Engineer: The target is the TnpV protein from a Clostridiaceae bacterium.

Target sequence: MKTLFEESDGTYKTQNNYLISDLVLSTETELSLGKYAMIHRAYLEQHKRIVDNNLLASGKLDEYLYEIEQTALVKLKNITKQIAIKQGVTELLKVKDQIQWVRLINNIKNQAEEIIFSELIYK

Starting nanobody: QVQLVESGGGLAKPGGSLRLSCVATGTISSGFAMGWYRQAPGKDRELVAEINHGGTANYADSVKGRFTISRDDAKNAVYLQMSDLKSEDTAVYYCNIDNLFSESPDIDFWFYWGQGTRVTVSS

Modelled complex:
């Protein structure tokens, strides 16, 4: 939920400031950054220092990292589904052989994650 | 078991409009995403648009500004309003629902596809 972040100053830990008496609630709500955002931030700090500094100075870092996380999650899901189609991994297989289905899905998600790292996170 | 019923496909002229509908039946847990994919002859199935549980939509670059996705959770329905249709939009359009969110990597992941509805754009 991003409503509490709409008026955030964009700092790493800041929360949206409500224009109402619920300011305490906004300070207790933080922008949630996931696995891919955190890995990408580490990459920026190590290899893209100018980009990292510009985002920090402009107050846009948290918004940028949030967008990276959302993009990664969408790509991961869609690539997983595309590979599943090509490999014939279906809900029918899940009913017939759940253990095999789990193995295939986990392998596919790992393949998709490698693509996400190569195309988005380490760029 | 979840079933997806698509409708609204057909023939359109360039610049025309179509509205695709997809209704899901069966027992569905809350918190699922809904979307539309398309597949042209000889090509891989590609994402067109998706809308998450919270109502946030994501679009392929090729359709941004022309297509609008929406959902009606009371009916378990997702809609794709297609405007300014072009010949490259010719494809079979598939409805999809899923809970393949990356935060839960266990075996209760699932996704379902509809049978597809054909959209043809020709002069």
């Amino acid at each position: 939920m991003k409503t509490l972040f709409e008026e955030s100053d964009g700092t790493y830990k800041t929360q949206n400031n409500y224009l109402i008496s619920d300011l305490v609630l906004s300070t207790e709500t933080e922008l949630s950054l996931g696995k891919y955002a955190m890995i990408h931030r580490a990459y920026l700090e190590q290899h893209k220092r100018i980009v990292d500094n510009n985002l920090l100075a402009s107050g846009k870092l948290d918004e940028y990292l949030y967008e990276i996380e959302q993009t990664a999650l969408v790509k991961l899901k869609n690539i997983t589904k595309q590979i599943a189609i090509k490999q014939g991994v279906t809900e029918l297989l899940k009913v017939k052989d759940q253990i095999q289905w789990v193995r295939l899905i986990n392998n596919i998600k790992n393949q998709a994650e490698e693509i996400i790292f190569s195309e988005l996170i380490y760029k | 078991q979840v079933q997806l019923v698509e409708s609204g496909g057909g023939l359109a002229k360039p610049g025309g409009s179509l509205r695709l509908s997809c209704v899901a039946t069966g027992t569905i847990s809350s918190g699922f995403a809904m979307g539309w994919y398309r597949q042209a002859p000889g090509k891989d199935r590609e994402l067109v648009a998706e809308i998450n549980h919270g109502g946030t939509a994501n679009y392929a670059d090729s359709v941004k500004g022309r297509f609008t996705i929406s959902r009606d959770d009371a009916k378990n329905a997702v809609y794709l309003q297609m405007s300014d249709l072009k010949s490259e939009d010719t494809a079979v359009y598939y409805c999809n629902i899923d809970n393949l969110f990356s935060e839960s990597p266990d075996i209760d992941f699932w996704f379902y596809w509809g049978q597809g509805t054909r959209v043809t754009v020709s002069s």

Analyst: The structures are computed, so every effect on binding is a prediction rather than a measurement.

Engineer: Numbering sequentially along each chain, what does N96→Y in the nanobody's CDR3 do?

Analyst: It is predicted to diminish binding. The asparagine rests against target K81 and hydrogen-bonds to it, whereas the mutant cannot be placed reliably on the target. Tyrosine may be too large to preserve that close polar contact.

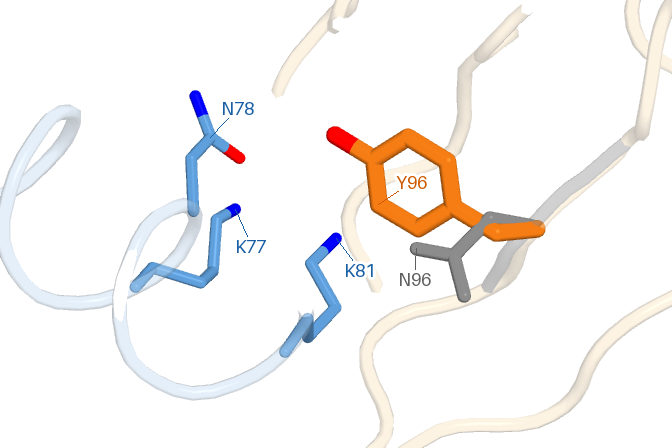
N96→Y is overlaid on the baseline pose, with the old side chain gray, the new one orange, and target K77, N78 and K81 blue. Here and below, any dashes link polar atoms that lie close in one sampled model; the description keeps to bonds found in a majority of the models.

Engineer: What about F109→G, further along CDR3?

Analyst: Predicted affinity is lower. F109 lies against target W101 and K109 and makes a backbone hydrogen bond with target K94. The mutant's pose is uncertain, but removing the ring probably costs packing and loosens the loop.

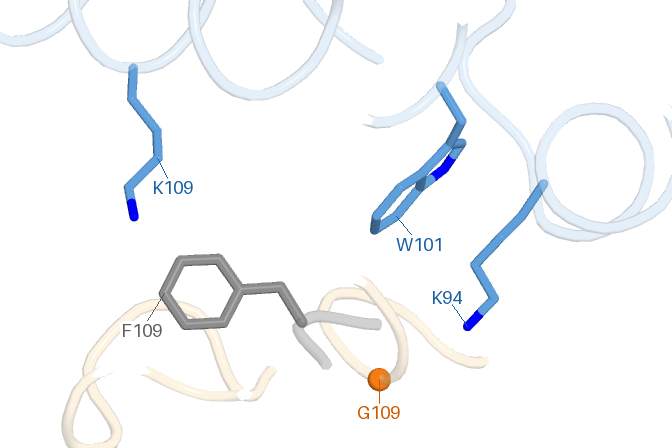
F109→G is shown with target K94, W101 and K109.

Engineer: How does L100→H, in the same loop, fare?

Analyst: It is a poorer predicted binder. Leucine contacts target K77 and K81, whose long hydrocarbon stems offer a nonpolar surface. The more polar histidine may suit that surface less well, though there is no dependable pose to confirm it.

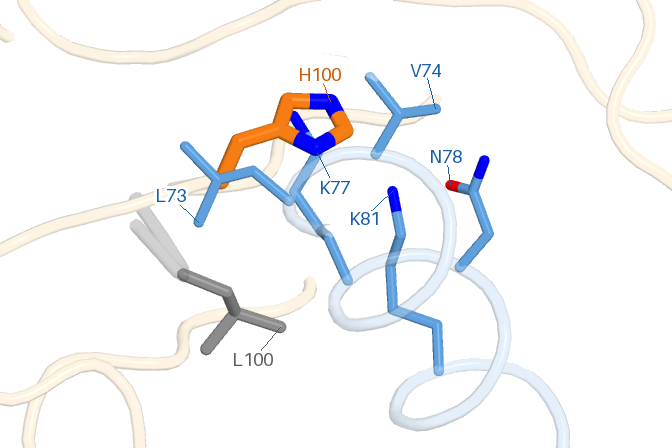
L100→H is overlaid on the baseline pose beside target L73, V74, K77, N78 and K81.

Engineer: And D98→W, also in CDR3?

Analyst: That is expected to hurt. D98 sits against target K77 and forms salt bridges with both it and K81. The mutant has no trustworthy placement, plausibly because tryptophan removes the negative charge while adding considerable bulk.

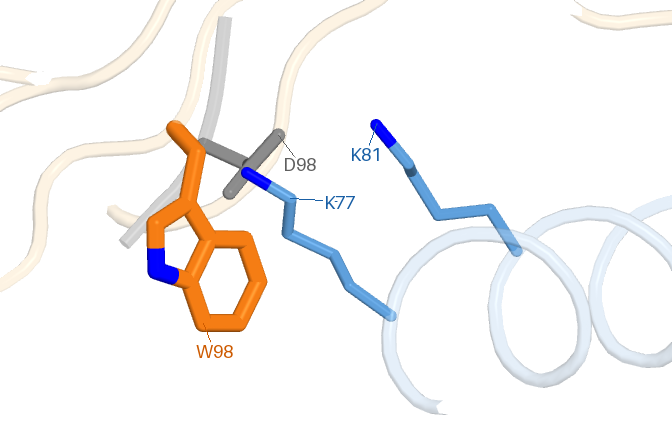
D98→W is superimposed on the baseline pose with target K77 and K81.

Engineer: What happens with W110→K in CDR3?

Analyst: The mutant is inferior by the score. W110 only grazes target E91 and K94, and the lysine version has no reliable pose, so the contacts do not explain the loss. The tryptophan might support the loop's own shape.

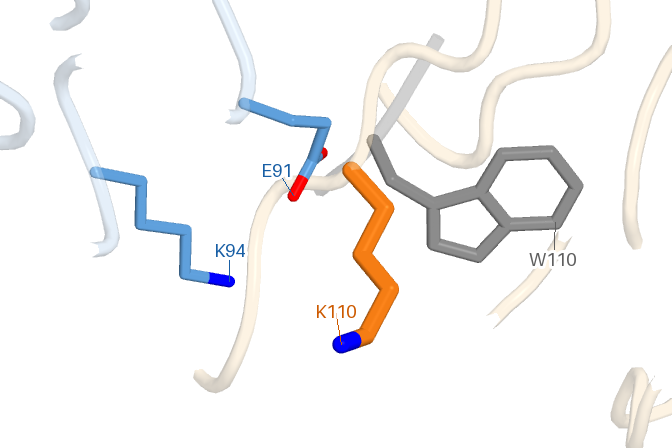
W110→K appears beside target E91 and K94.

Engineer: Back at position 98, what does D98→F give?

Analyst: Lower predicted affinity than the baseline. Phenylalanine is smaller than tryptophan but equally unable to form aspartate's salt bridges with target K77 and K81. That loss is a likely cause, although the new contacts remain uncertain.

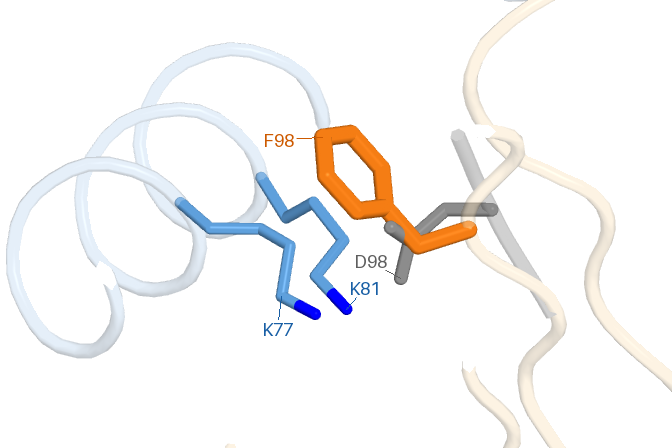
D98→F is laid onto the baseline pose near target K77 and K81.

Engineer: And D98→Y?

Analyst: It is predicted to diminish binding as well. Tyrosine's hydroxyl can form hydrogen bonds, but presumably cannot stand in for a charged group shared by target K77 and K81. No convincing bound arrangement emerges.

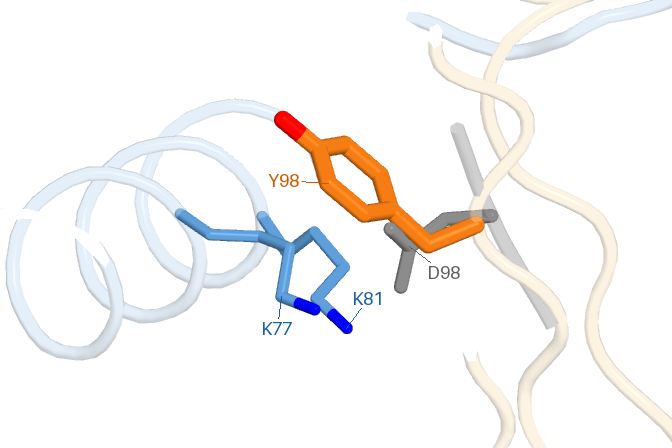
Target K77 and K81 accompany D98→Y, overlaid on the baseline pose.

Engineer: Moving to CDR2, how does E50→F compare?

Analyst: It makes a poorer predicted binder. E50 touches target V74 and forms a salt bridge with target K77. A ring could in principle suit the valine, but the mutant's placement is unresolved, and I suspect the lost charge pair matters more.

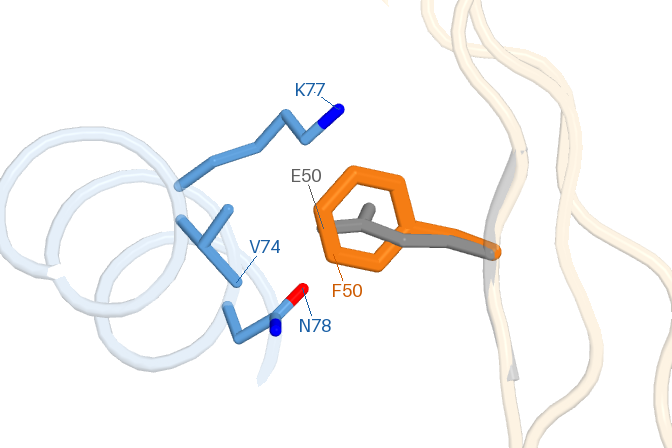
E50→F is overlaid on the baseline pose with target V74, K77 and N78.

Engineer: What does the replacement D98→E do in CDR3?

Analyst: It is expected to hurt. Glutamate keeps the charge that pairs with target K77 and K81, yet yields no dependable pose. Charge alone therefore cannot explain this position. Every replacement here is larger than aspartate, which suggests that its short reach matters too.

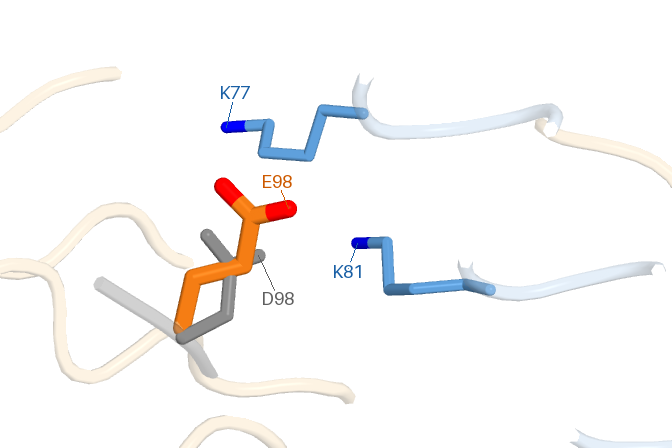
D98→E is superimposed on the baseline pose beside target K77 and K81.

Engineer: How about N96→R, nearby in that loop?

Analyst: Predicted affinity is lower. Asparagine's hydrogen-bonding amide gives way to a long, positive side chain beside target K81, and the pose becomes uncertain. Repulsion may contribute, but since neutral tyrosine also loses, excess size or the lost hydrogen bond is the likelier common cause.

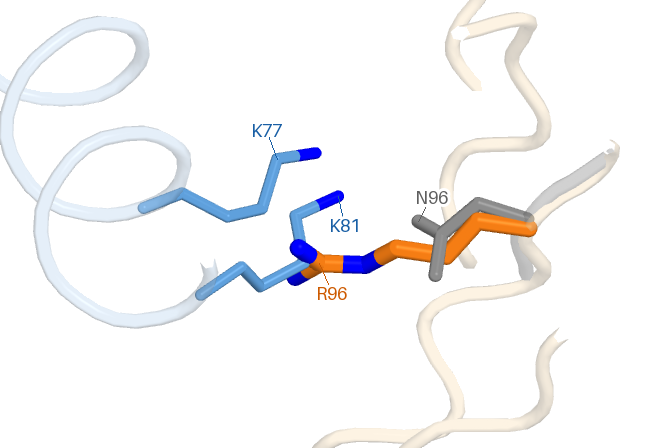
N96→R is laid onto the baseline pose with target K77 and K81.

Engineer: And L100→R in CDR3?

Analyst: By the score, it is inferior. Where leucine leans on target K77 and K81, arginine would bring another positive charge. Its contacts cannot be assigned with confidence but, as with histidine, a polar group may be a poor substitute for leucine's compact hydrocarbon.

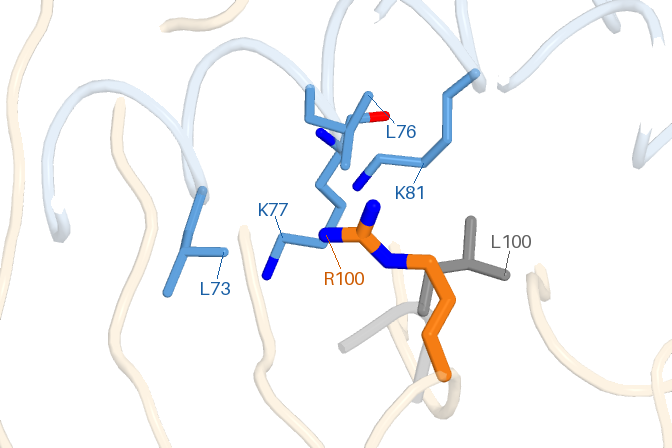
L100→R is overlaid on the baseline pose among target L73, L76, K77 and K81.

Engineer: What comes of E50→R in CDR2?

Analyst: The replacement is predicted to diminish binding, so the starting nanobody remains the baseline. Reversing the charge rules out the salt bridge with target K77, and no reliable pose results. Together with the phenylalanine mutant, this suggests the acid is useful here.

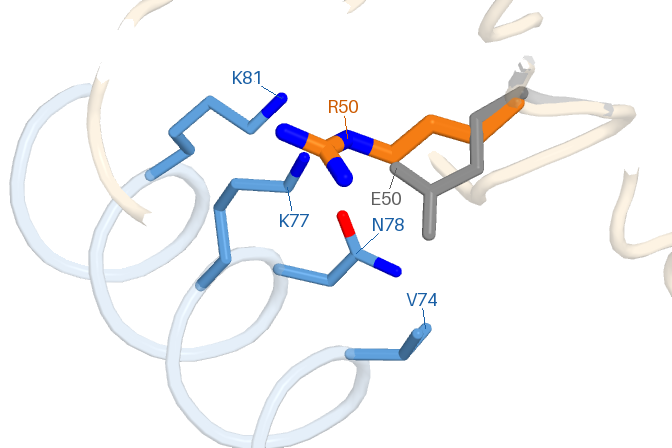
E50→R is superimposed on the baseline pose near target V74, K77, N78 and K81.

Engineer: What about N52→S, also in CDR2?

Analyst: It is a better predicted binder and becomes the baseline. Neither asparagine nor serine keeps a consistent contact with the target. Elsewhere, binder F101 gains contact with target T80, while binder E50 loses its contact with target V74. The benefit may be indirect, and the contacts do not establish its cause.

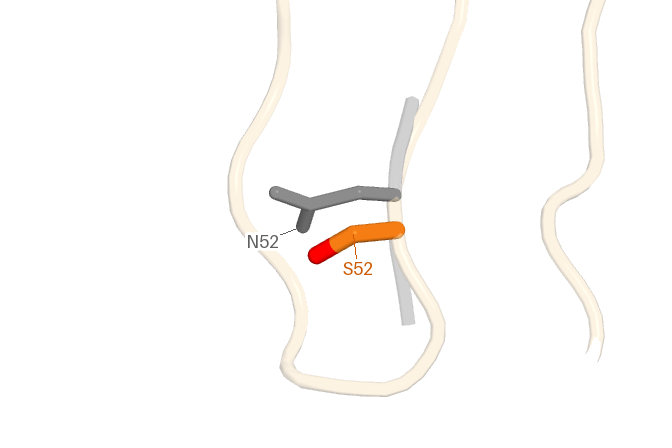
N52→S is shown with no target residue close enough to draw.

Engineer: With S52 in place, what does I107→P do in CDR3?

Analyst: It is expected to hurt, and is not kept. Isoleucine makes a hydrophobic contact with target V102, while the mutant cannot be positioned with confidence. Proline restricts the backbone and lacks an amide hydrogen, so it may distort the loop as well as disturb that contact.

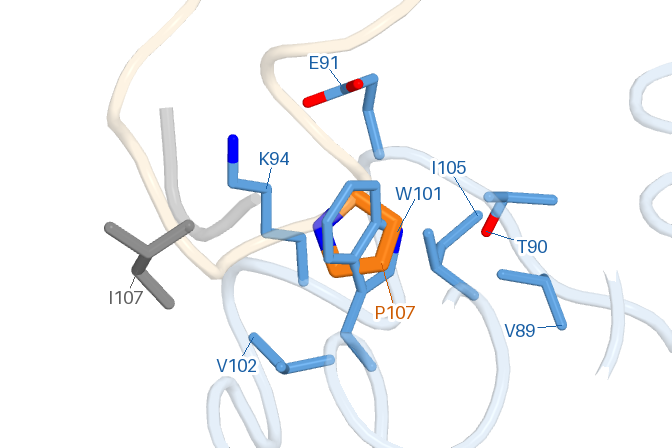
I107→P is overlaid on the baseline pose with target V89, T90, E91, K94, W101, V102 and I105.

Engineer: How does N58→I in CDR2 fare on that same baseline?

Analyst: Predicted affinity is far higher, and this mutant becomes the baseline. Asparagine only brushes target V74, whereas isoleucine nestles against target Q70, L73 and V74. A branched hydrophobic side chain seems well matched to this largely nonpolar patch of helix, apparently outweighing the contact lost between binder L100 and target K81.

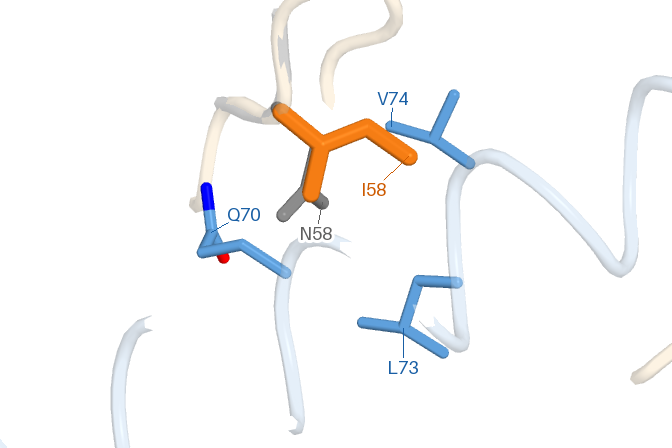
N58→I is shown with target Q70, L73 and V74, with the old binder laid onto the new pose.

Engineer: Carrying S52 and I58, what does L100→W do in CDR3?

Analyst: It gives a far poorer predicted binder. In this baseline, L100 lies against target I105 and has a backbone hydrogen bond with target K109. Tryptophan instead meets target K77, T80 and K109, and the pose shifts.

Binder N96, D98 and I107 gain packing with target K81, K77 and Q98, respectively. However, binder L47 loses its contact with target V74 and its backbone hydrogen bond with target N78, and binder E50 no longer presses against target K77. The large ring probably pushes the nanobody out of a better overall fit.

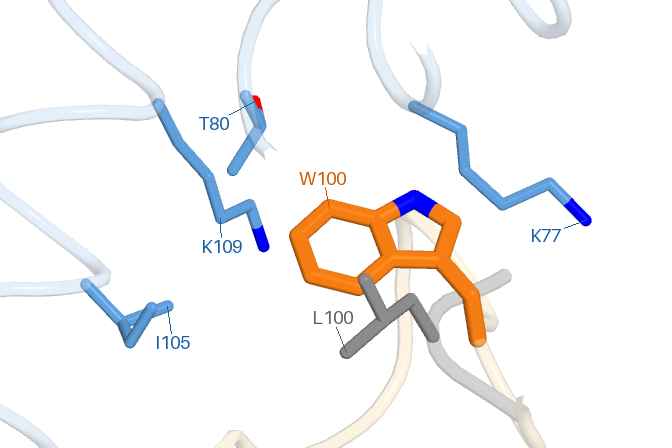
L100→W is shown with target K77, T80, I105 and K109, with the old binder laid onto the new pose.

Engineer: Which design is best overall?

Analyst: N52→S/N58→I, which is far superior to the start by the score and has a confidently modeled interface.

Final sequence: QVQLVESGGGLAKPGGSLRLSCVATGTISSGFAMGWYRQAPGKDRELVAEISHGGTAIYADSVKGRFTISRDDAKNAVYLQMSDLKSEDTAVYYCNIDNLFSESPDIDFWFYWGQGTRVTVSS

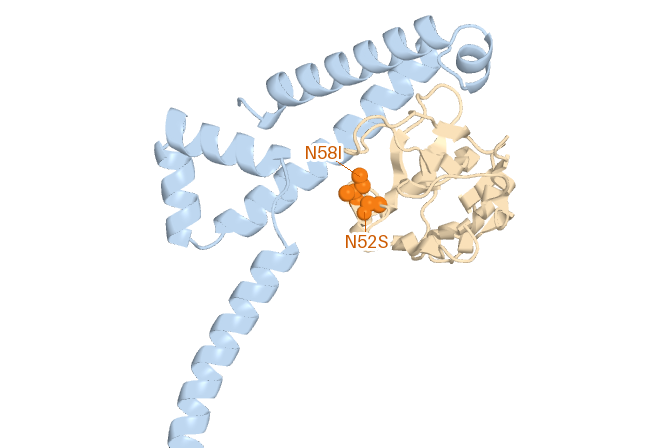
The whole final complex shows the target in pale blue and the binder in pale orange, with the N52→S/N58→I side chains as orange spheres.

Engineer: What does this target want from a binder?

Analyst: The predictions favor acidic and hydrogen-bonding partners for its helical lysines. Binder E50 pairs with target K77, the short D98 bridges target K77 and K81, and binder N96 and Y37 hydrogen-bond to that same K81. Further salt bridges, untested by replacement, join binder D44, K64 and D108 to target K86, E67 and K94, respectively.

They also favor hydrophobic side chains of the right size: isoleucine at binder position 58 for target L73 and V74, leucine at 100 for target I105, and phenylalanine at 109 for target W101. Binder F101 and F111 add aromatic packing. Serine at 52 and tryptophan at 110 are preferred despite little or no direct contact.

The predictions argue against enlarging binder residues 96, 98 or 100, giving up the acid at 50, or putting proline at 107 or glycine at 109.